Biochemist: The target is a helix-turn-helix protein from Rhodobacterales.

Target sequence: MRQKTTDLLVGIGARLAITRNEIGLSQSDMAKEIGVSLRAYHSYEKGERGLPIEALVMLDEKFGADVTWILLGTKAARVQHDIDALEEFETSLDRFLIEQGIRIKSEKRGAIVARWYRSHIDGPEIKMEDVHTWIELLRE

Starting binder: REKAKRKFEELRKRVEEIGPDLSPKEKEKRMEELFEEADKVKEDFEDDDEVYQIFALFIYILKKNKNKPNFQEIGLKAIDVFKFLLD

Structure prediction before any mutation:
Amino acid sequence: MRQKTTDLLVGIGARLAITRNEIGLSQSDMAKEIGVSLRAYHSYEKGERGLPIEALVMLDEKFGADVTWILLGTKAARVQHDIDALEEFETSLDRFLIEQGIRIKSEKRGAIVARWYRSHIDGPEIKMEDVHTWIELLRE
Amino acid sequence: REKAKRKFEELRKRVEEIGPDLSPKEKEKRMEELFEEADKVKEDFEDDDEVYQIFALFIYILKKNKNKPNFQEIGLKAIDVFKFLLD
Repeated sequence: MRQKTTDLLVGIGARLAITRNEIGLSQSDMAKEIGVSLRAYHSYEKGERGLPIEALVMLDEKFGADVTWILLGTKAARVQHDIDALEEFETSLDRFLIEQGIRIKSEKRGAIVARWYRSHIDGPEIKMEDVHTWIELLRE
Repeated sequence: REKAKRKFEELRKRVEEIGPDLSPKEKEKRMEELFEEADKVKEDFEDDDEVYQIFALFIYILKKNKNKPNFQEIGLKAIDVFKFLLD
């Protein structure tokens, strides 16, 4: 195996382990969830083998795992584009609350924005209908 | 194999044209061209399941990141990683 390929697989395995711990699963539980043997899973985290494509897709679909980061080690940059999207979201949220006459405590409004921002970064994209549902659950 | 690696290098040139300084309209146009070419490359390997799945995953990763401001960086890294996976 080429040295660069070995370095890639070790990096992927380390990020996989970090992701599993953030989700809060043991190696055994994660192996079950993505449909591989525990032995195979250990080899993925150690960087001895590459994760199967299907397992990566299951990580993404079941847990919202950052498979781009797992594979590539690259996170989305926080740049003016994200700032502009946040401003647009906050403006839309404010207009909705005013138009509907809805009152939300400041800390709850902050939680809505934070939840939207996490989805903006990590996906999947949240529809405004979902945001409106959150607002109804939190309104005074 | 070697044909698949050459196709990744062709796709790399497309990704290099999608820099962060493009207008939104120009970026959208070049993104559409990139995805159309990537889909065609994937279909060229429909008889080789392993290579087909590698291009399918490549397209999957690019689509998840199409709206990210560092798309070009992500795309170039993806080319390198997925070329190694062909080995």

Structural biologist: All structures and effects on binding here are a model's predictions, presumably sensible guesses, but not measurements.

Biochemist: What does K68A/P69D do, in the loop between the binder's third and fourth helices?

Structural biologist: The predicted effect is large and positive, making this the current lead. Neither original residue holds a steady contact. Now Ala68 rests on the target's Ala76, while Asp69 pairs backbone to backbone with target Ala77 and hydrogen-bonds to the main chain of Val79, Gln80 and His81. Proline lacks the backbone NH that aspartate offers, and a carboxylate suits exposed amides at a helix start. That plausibly anchors the loop, though the substitutions share the credit.

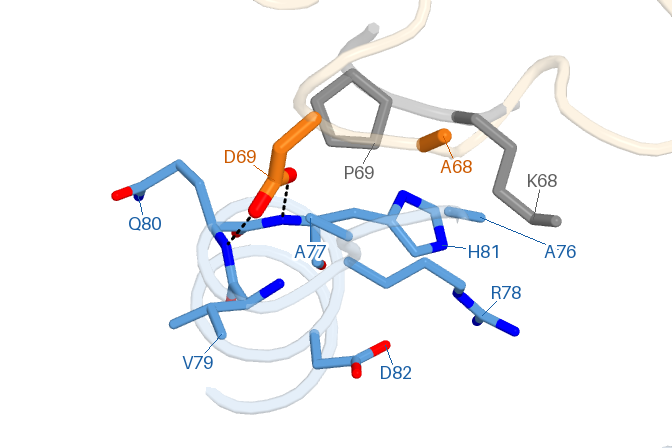
K68A/P69D beside target residues Ala76 to Asp82, with old side chains gray, new ones orange and target residues blue. The close-ups each come from a single predicted structure, whose polar contacts are dashed; the text goes by what most predictions agree on, which may be fewer bonds.

Biochemist: And N65D/N67Y, where the third helix meets that loop?

Structural biologist: The predicted effect is neutral, so the lead stands. Asp65 keeps asparagine's hydrogen bond to target Thr68 and adds contact with Ala76, which binder Asn70 loses. Tyr67 lies against target His81, as asparagine does.

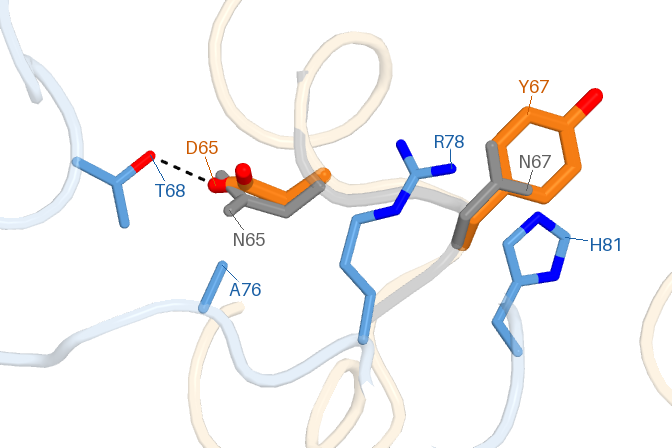
N65D/N67Y with target Thr68, Ala76, Arg78 and His81.

Biochemist: What about N70I, in the same loop?

Structural biologist: It makes no real predicted difference. Isoleucine still touches target Ala76 but cannot reproduce asparagine's hydrogen bonds to the Lys75 and Ala77 backbone. The contacts don't explain why this costs so little.

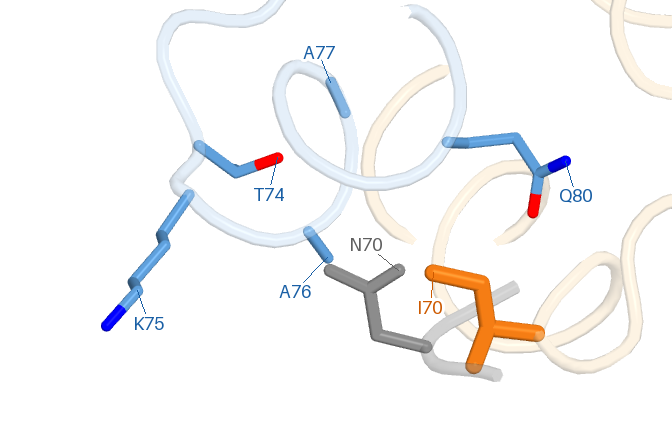
N70I with target Thr74 to Ala77 and Gln80.

Biochemist: How does I61K/F82I fare, in the third and fourth helices?

Structural biologist: Its predicted effect is strongly negative. Binder Ile61 nestles against the target's Val67, Thr68 and Leu71, whereas Lys61 forms a salt bridge with target Glu87 in a different pose. Position 82 loses a faint contact with target Leu71. A charge probably cannot occupy that largely hydrophobic patch, although the substitutions aren't separated.

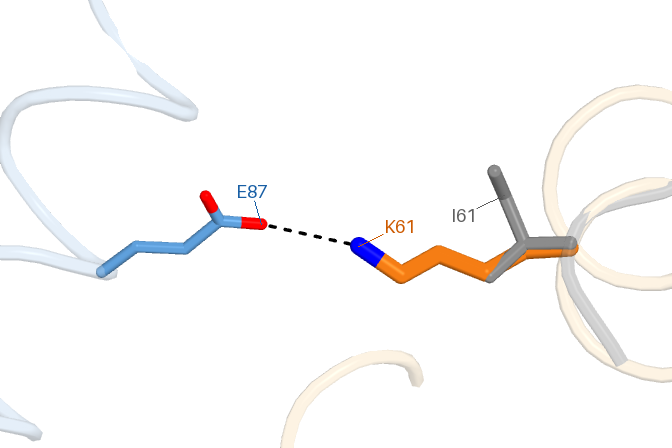
I61K with target Glu87, the old binder laid onto the new pose.

Biochemist: And I61G/F84D, in those same helices?

Structural biologist: Negative, in the prediction. Gly61 only grazes target Thr68, giving up isoleucine's packing. Asp84 keeps phenylalanine's contacts with target Lys4, Thr5 and Leu8. The stripped hydrophobic patch is the likelier cause, and glycine can also destabilize a helix.

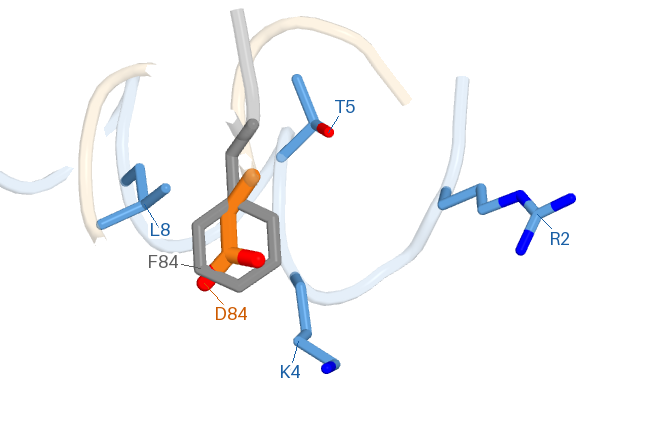
F84D with target Arg2, Lys4, Thr5 and Leu8.

Biochemist: What happens with N67S, in the loop?

Structural biologist: The predicted effect is negligible. The smaller serine only brushes target His81 and Arg78, and binder Asp69 loses its bond to the His81 backbone. Position 67 seems tolerant.

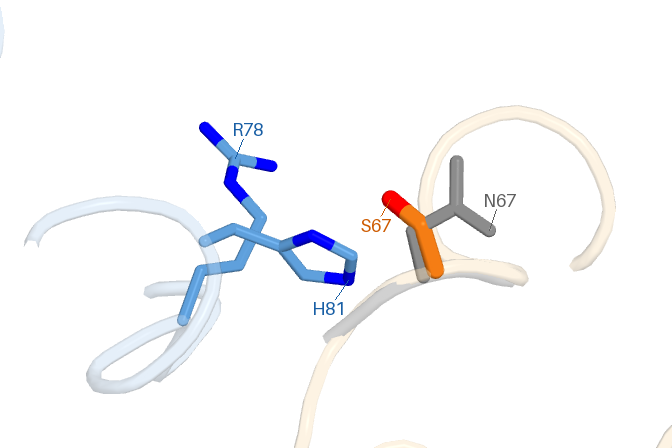
N67S with target Arg78 and His81.

Biochemist: What if Y60L/F84A removes an aromatic ring from each of the third and fourth helices?

Structural biologist: That comes out neutral in the model. Leu60 loses tyrosine's hydrogen bond to target Asp60 and scarcely reaches Val57. Ala84 lets go of target Leu8 but keeps the backbone bond to Thr5. Opposing effects could be cancelling.

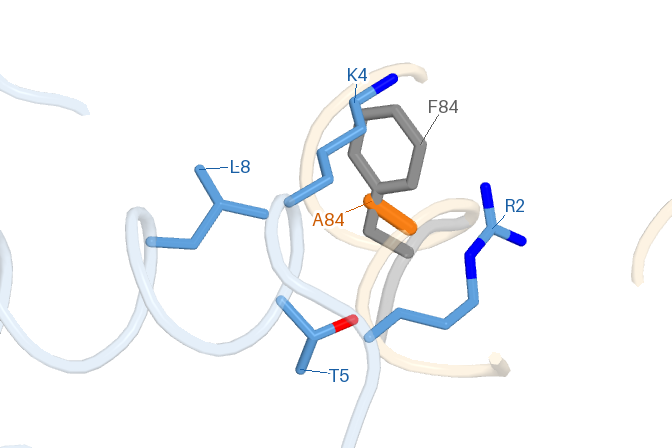
F84A with target Arg2, Lys4, Thr5 and Leu8.

Biochemist: And E73L, in the fourth helix?

Structural biologist: No appreciable effect is predicted. Glutamate and leucine both just skim target Thr74, so added hydrophobicity has little surface to bury.

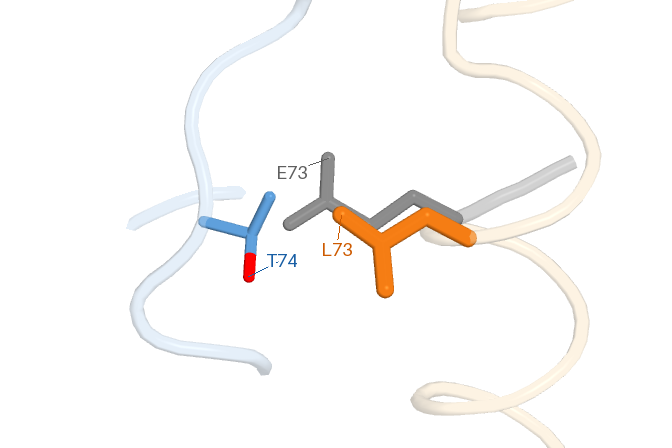
E73L with target Thr74.

Biochemist: What does F84G do, near that helix's end?

Structural biologist: The predicted effect is positive, and this becomes the current lead. Glycine gives up packing on target Lys4 and Leu8 yet retains the backbone bond to Thr5. Elsewhere, binder Gln53 bonds to the target's Ile53 backbone, Tyr60 reaches target Leu56, and Phe82 settles on target Leu71, while the loop sheds some contacts. Removing the ring may let the helices seat better. Alanine and aspartate appear here only alongside other substitutions, so they make no clean comparison.

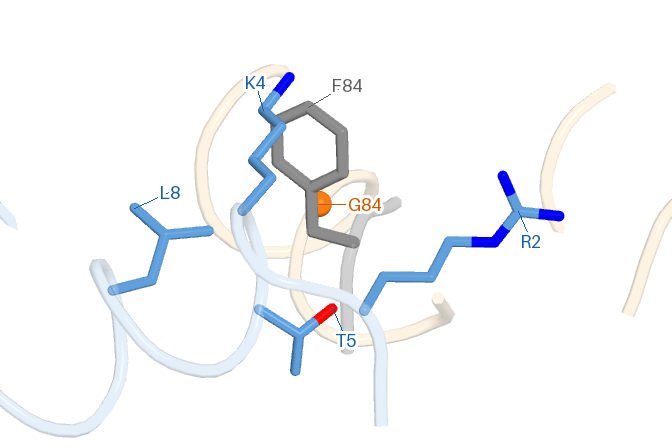
F84G with target Arg2, Lys4, Thr5 and Leu8.

Biochemist: And K3E/V41A, in the first and second helices?

Structural biologist: The prediction is essentially unchanged. Neither position touches the target steadily, before or after, which probably explains the indifference.

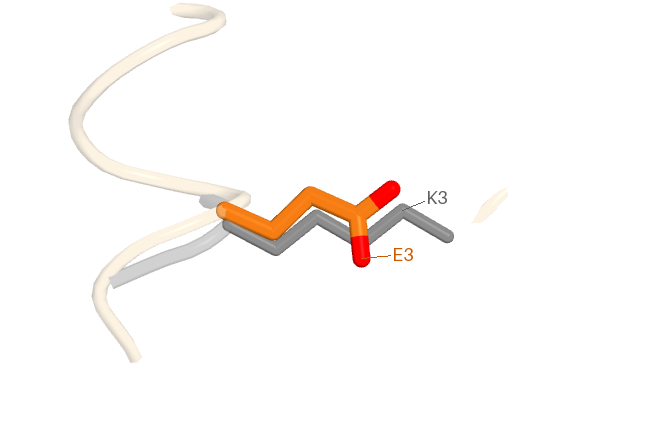
K3E, with no target residue close enough to be drawn.

Biochemist: How about Y60H/N70W, in the third helix and the loop?

Structural biologist: Here the predicted effect is negative. In this lead, Tyr60 spans target Ile53, Leu56 and Val57 and hydrogen-bonds to Asp60; the shorter histidine keeps only Ile53. Trp70 touches target Ala76 and Gln80 but forfeits asparagine's bonds to the backbone. Since N70I tolerates that loss in an earlier lead, I suspect position 60.

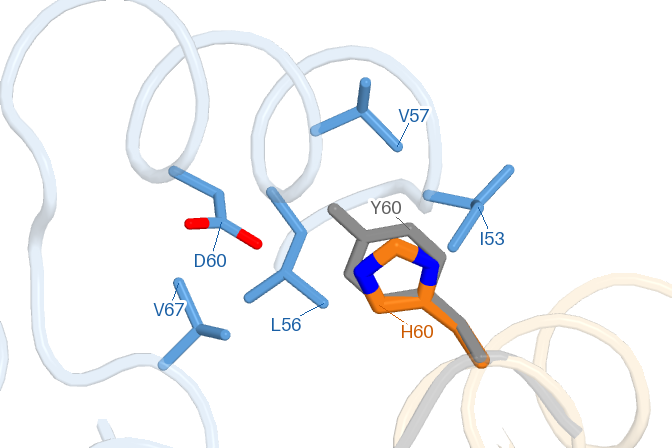
Y60H with target Ile53, Leu56, Val57, Asp60 and Val67.

Biochemist: What does A68E do in the loop?

Structural biologist: Its predicted effect is neutral. Glutamate leans on target Ala76 more than alanine does, but binder Ile74 loses that contact, and no salt bridge forms with nearby target Arg78.

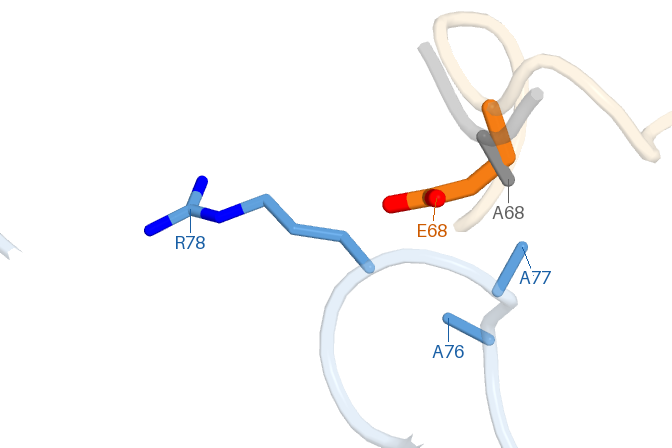
A68E with target Ala76, Ala77 and Arg78.

Biochemist: And Q53W/K66R, in the third helix and the loop?

Structural biologist: The model predicts a negative effect. Tryptophan still contacts target Ile53 but loses glutamine's hydrogen bond to its backbone, and the binder's packing on target Leu56 and Leu71 thins. Position 66 makes no steady contact either way, which points toward the lost amide.

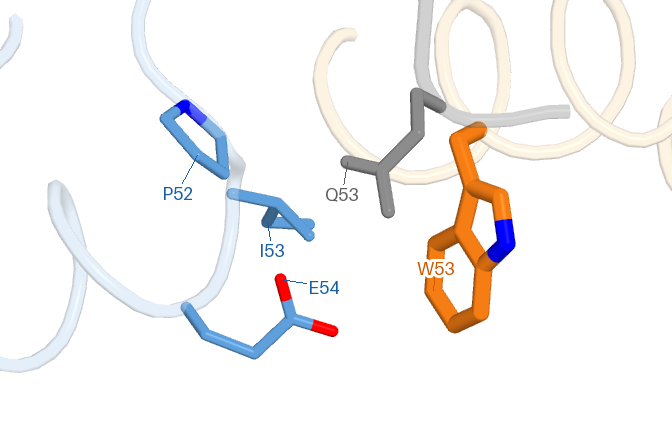
Q53W with target Pro52, Ile53 and Glu54.

Biochemist: What about Q53N/Y60L, both in the third helix?

Structural biologist: Together they have a negative predicted effect. Asn53 makes only glancing contact with target Ile53, without glutamine's hydrogen bond. Leu60 abandons the target's Ile53, Leu56 and Asp60. Tyrosine has more to lose here than in the earlier lead, which may explain why Y60L/F84A is tolerated there.

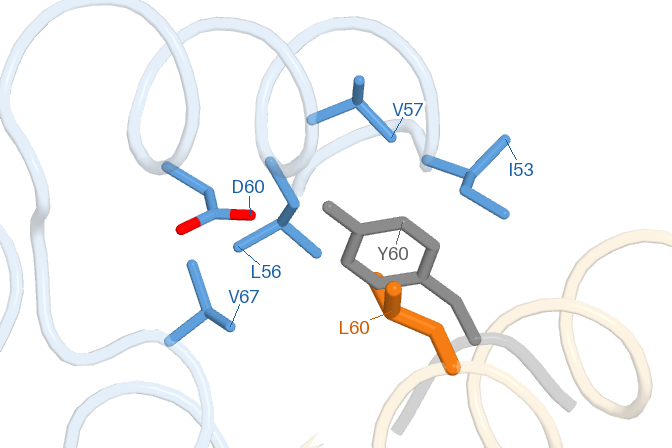
Y60L with target Ile53, Leu56, Val57, Asp60 and Val67.

Biochemist: And Y60H/K64V, one helical turn apart?

Structural biologist: That mutant's predicted effect is negative. Histidine again holds only target Ile53, and valine cannot replace lysine's salt bridge with target Asp60. That carboxylate thus loses both binder partners, a plausible penalty.

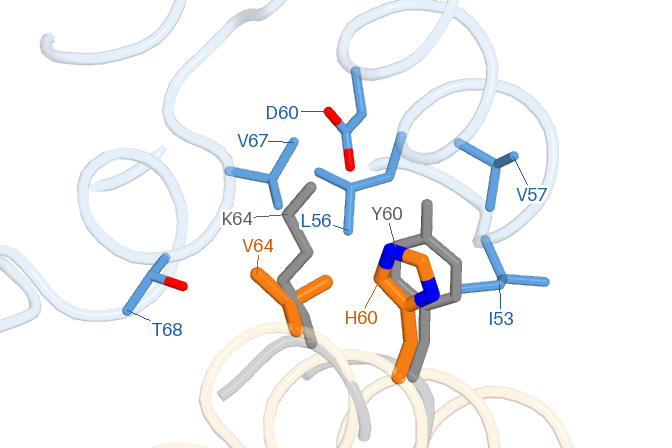
Y60H/K64V with target Ile53, Leu56, Val57, Asp60, Val67 and Thr68.

Biochemist: What does A78M do, in the fourth helix?

Structural biologist: It has a large negative effect in the prediction. Methionine touches target Leu72 just as alanine does, but binder Gln53 loses its hydrogen bond and Tyr60 slips off target Ile53 and Leu56. I infer that the space fits only a small side chain, and extra bulk levers the third helix away.

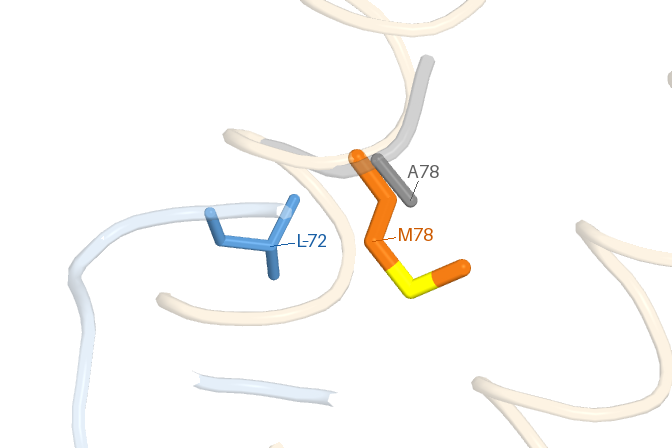
A78M with target Leu72.

Biochemist: How does A56I/N65R fare, in the third helix?

Structural biologist: The predicted effect is negative. Ile56 presses more fully on target Ile53 than alanine does, and Arg65 keeps the bond to target Thr68 while adding a salt bridge with Asp66. Yet binder Gln53 and Tyr60 suffer the same losses as with A78M. Either larger side chain might displace the helix.

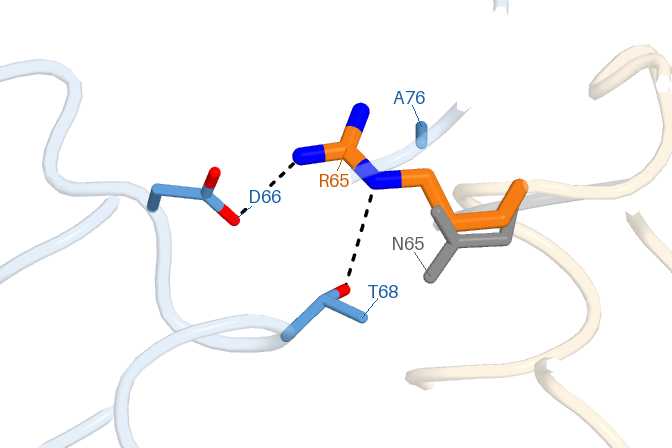
N65R with target Asp66, Thr68 and Ala76.

Biochemist: And Q53L/N67M, in that helix and the loop?

Structural biologist: Negative is the predicted direction. Leucine touches target Ile53 but cannot hydrogen-bond to it through its side chain, and binder Tyr60 and Phe82 lose packing. Met67 trades a backbone bond with target Arg78 for contact with His81. Given the earlier tolerance at 67, the hydrophobe at 53 is more suspect.

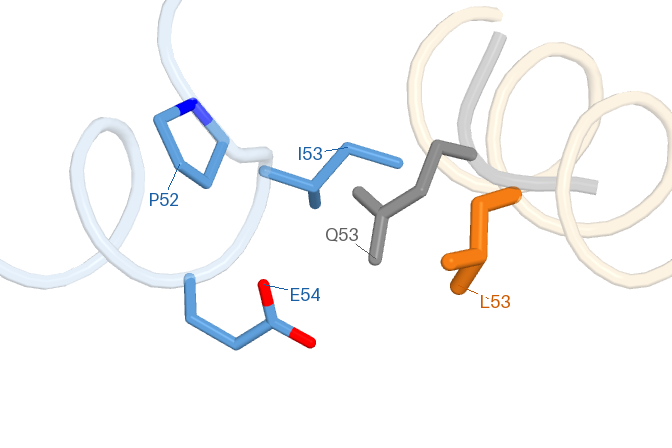
Q53L with target Pro52, Ile53 and Glu54.

Biochemist: What about Q53N/N65E, in the third helix?

Structural biologist: The predicted effect is positive, so this becomes the current lead. Asn53 hydrogen-bonds to the backbone of target Leu51 as well as Ile53, and rests on Pro52. Glu65 preserves the bond to target Thr68 and extends to Ala76. Q53N fares differently beside Y60L, so the shorter amide may need Tyr60 to position it, or Glu65 may supply the gain.

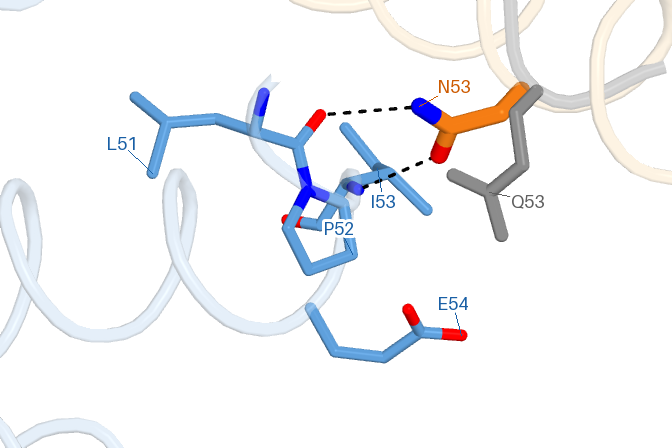
Q53N with target Leu51, Pro52, Ile53 and Glu54.

Biochemist: Which design is best overall?

Structural biologist: That one, carrying Q53N/N65E/K68A/P69D/F84G. Its predicted improvement over the start is large, and its interface is confidently modelled.

Final binder: REKAKRKFEELRKRVEEIGPDLSPKEKEKRMEELFEEADKVKEDFEDDDEVYNIFALFIYILKKEKNADNFQEIGLKAIDVFKGLLD

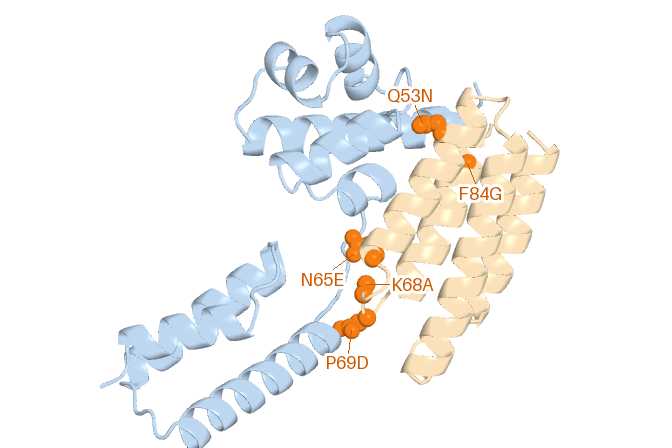
The final complex, with the target pale blue, the binder pale orange and side chains that differ from the start as orange spheres.

Biochemist: So what does this target want from a binder?

Structural biologist: The predictions favor a hydrophobic center with polar anchors around it. Binder Leu57, Ile61, Val81 and Phe82 cover the target patch that includes Leu56, Val67, Leu71 and Leu72, while Leu85 meets target Leu8 and Leu9. Binder Tyr60 supplies both packing and a hydroxyl for target Asp60, which Lys64 also pairs with.

At the edges, they favor an amide at binder position 53 for the target's backbone, a hydrogen-bonding residue at 65 for target Thr68, and aspartate at 69, beside Ala68, for the target's main chain from Ala77 to Gln80. Small residues suit binder positions 78 and 84.

Above all, the predictions argue against bulk at 78. With less certainty, because those substitutions come in pairs, they disfavor charge or glycine at 61, hydrophobes at 53, and shorter replacements for Tyr60.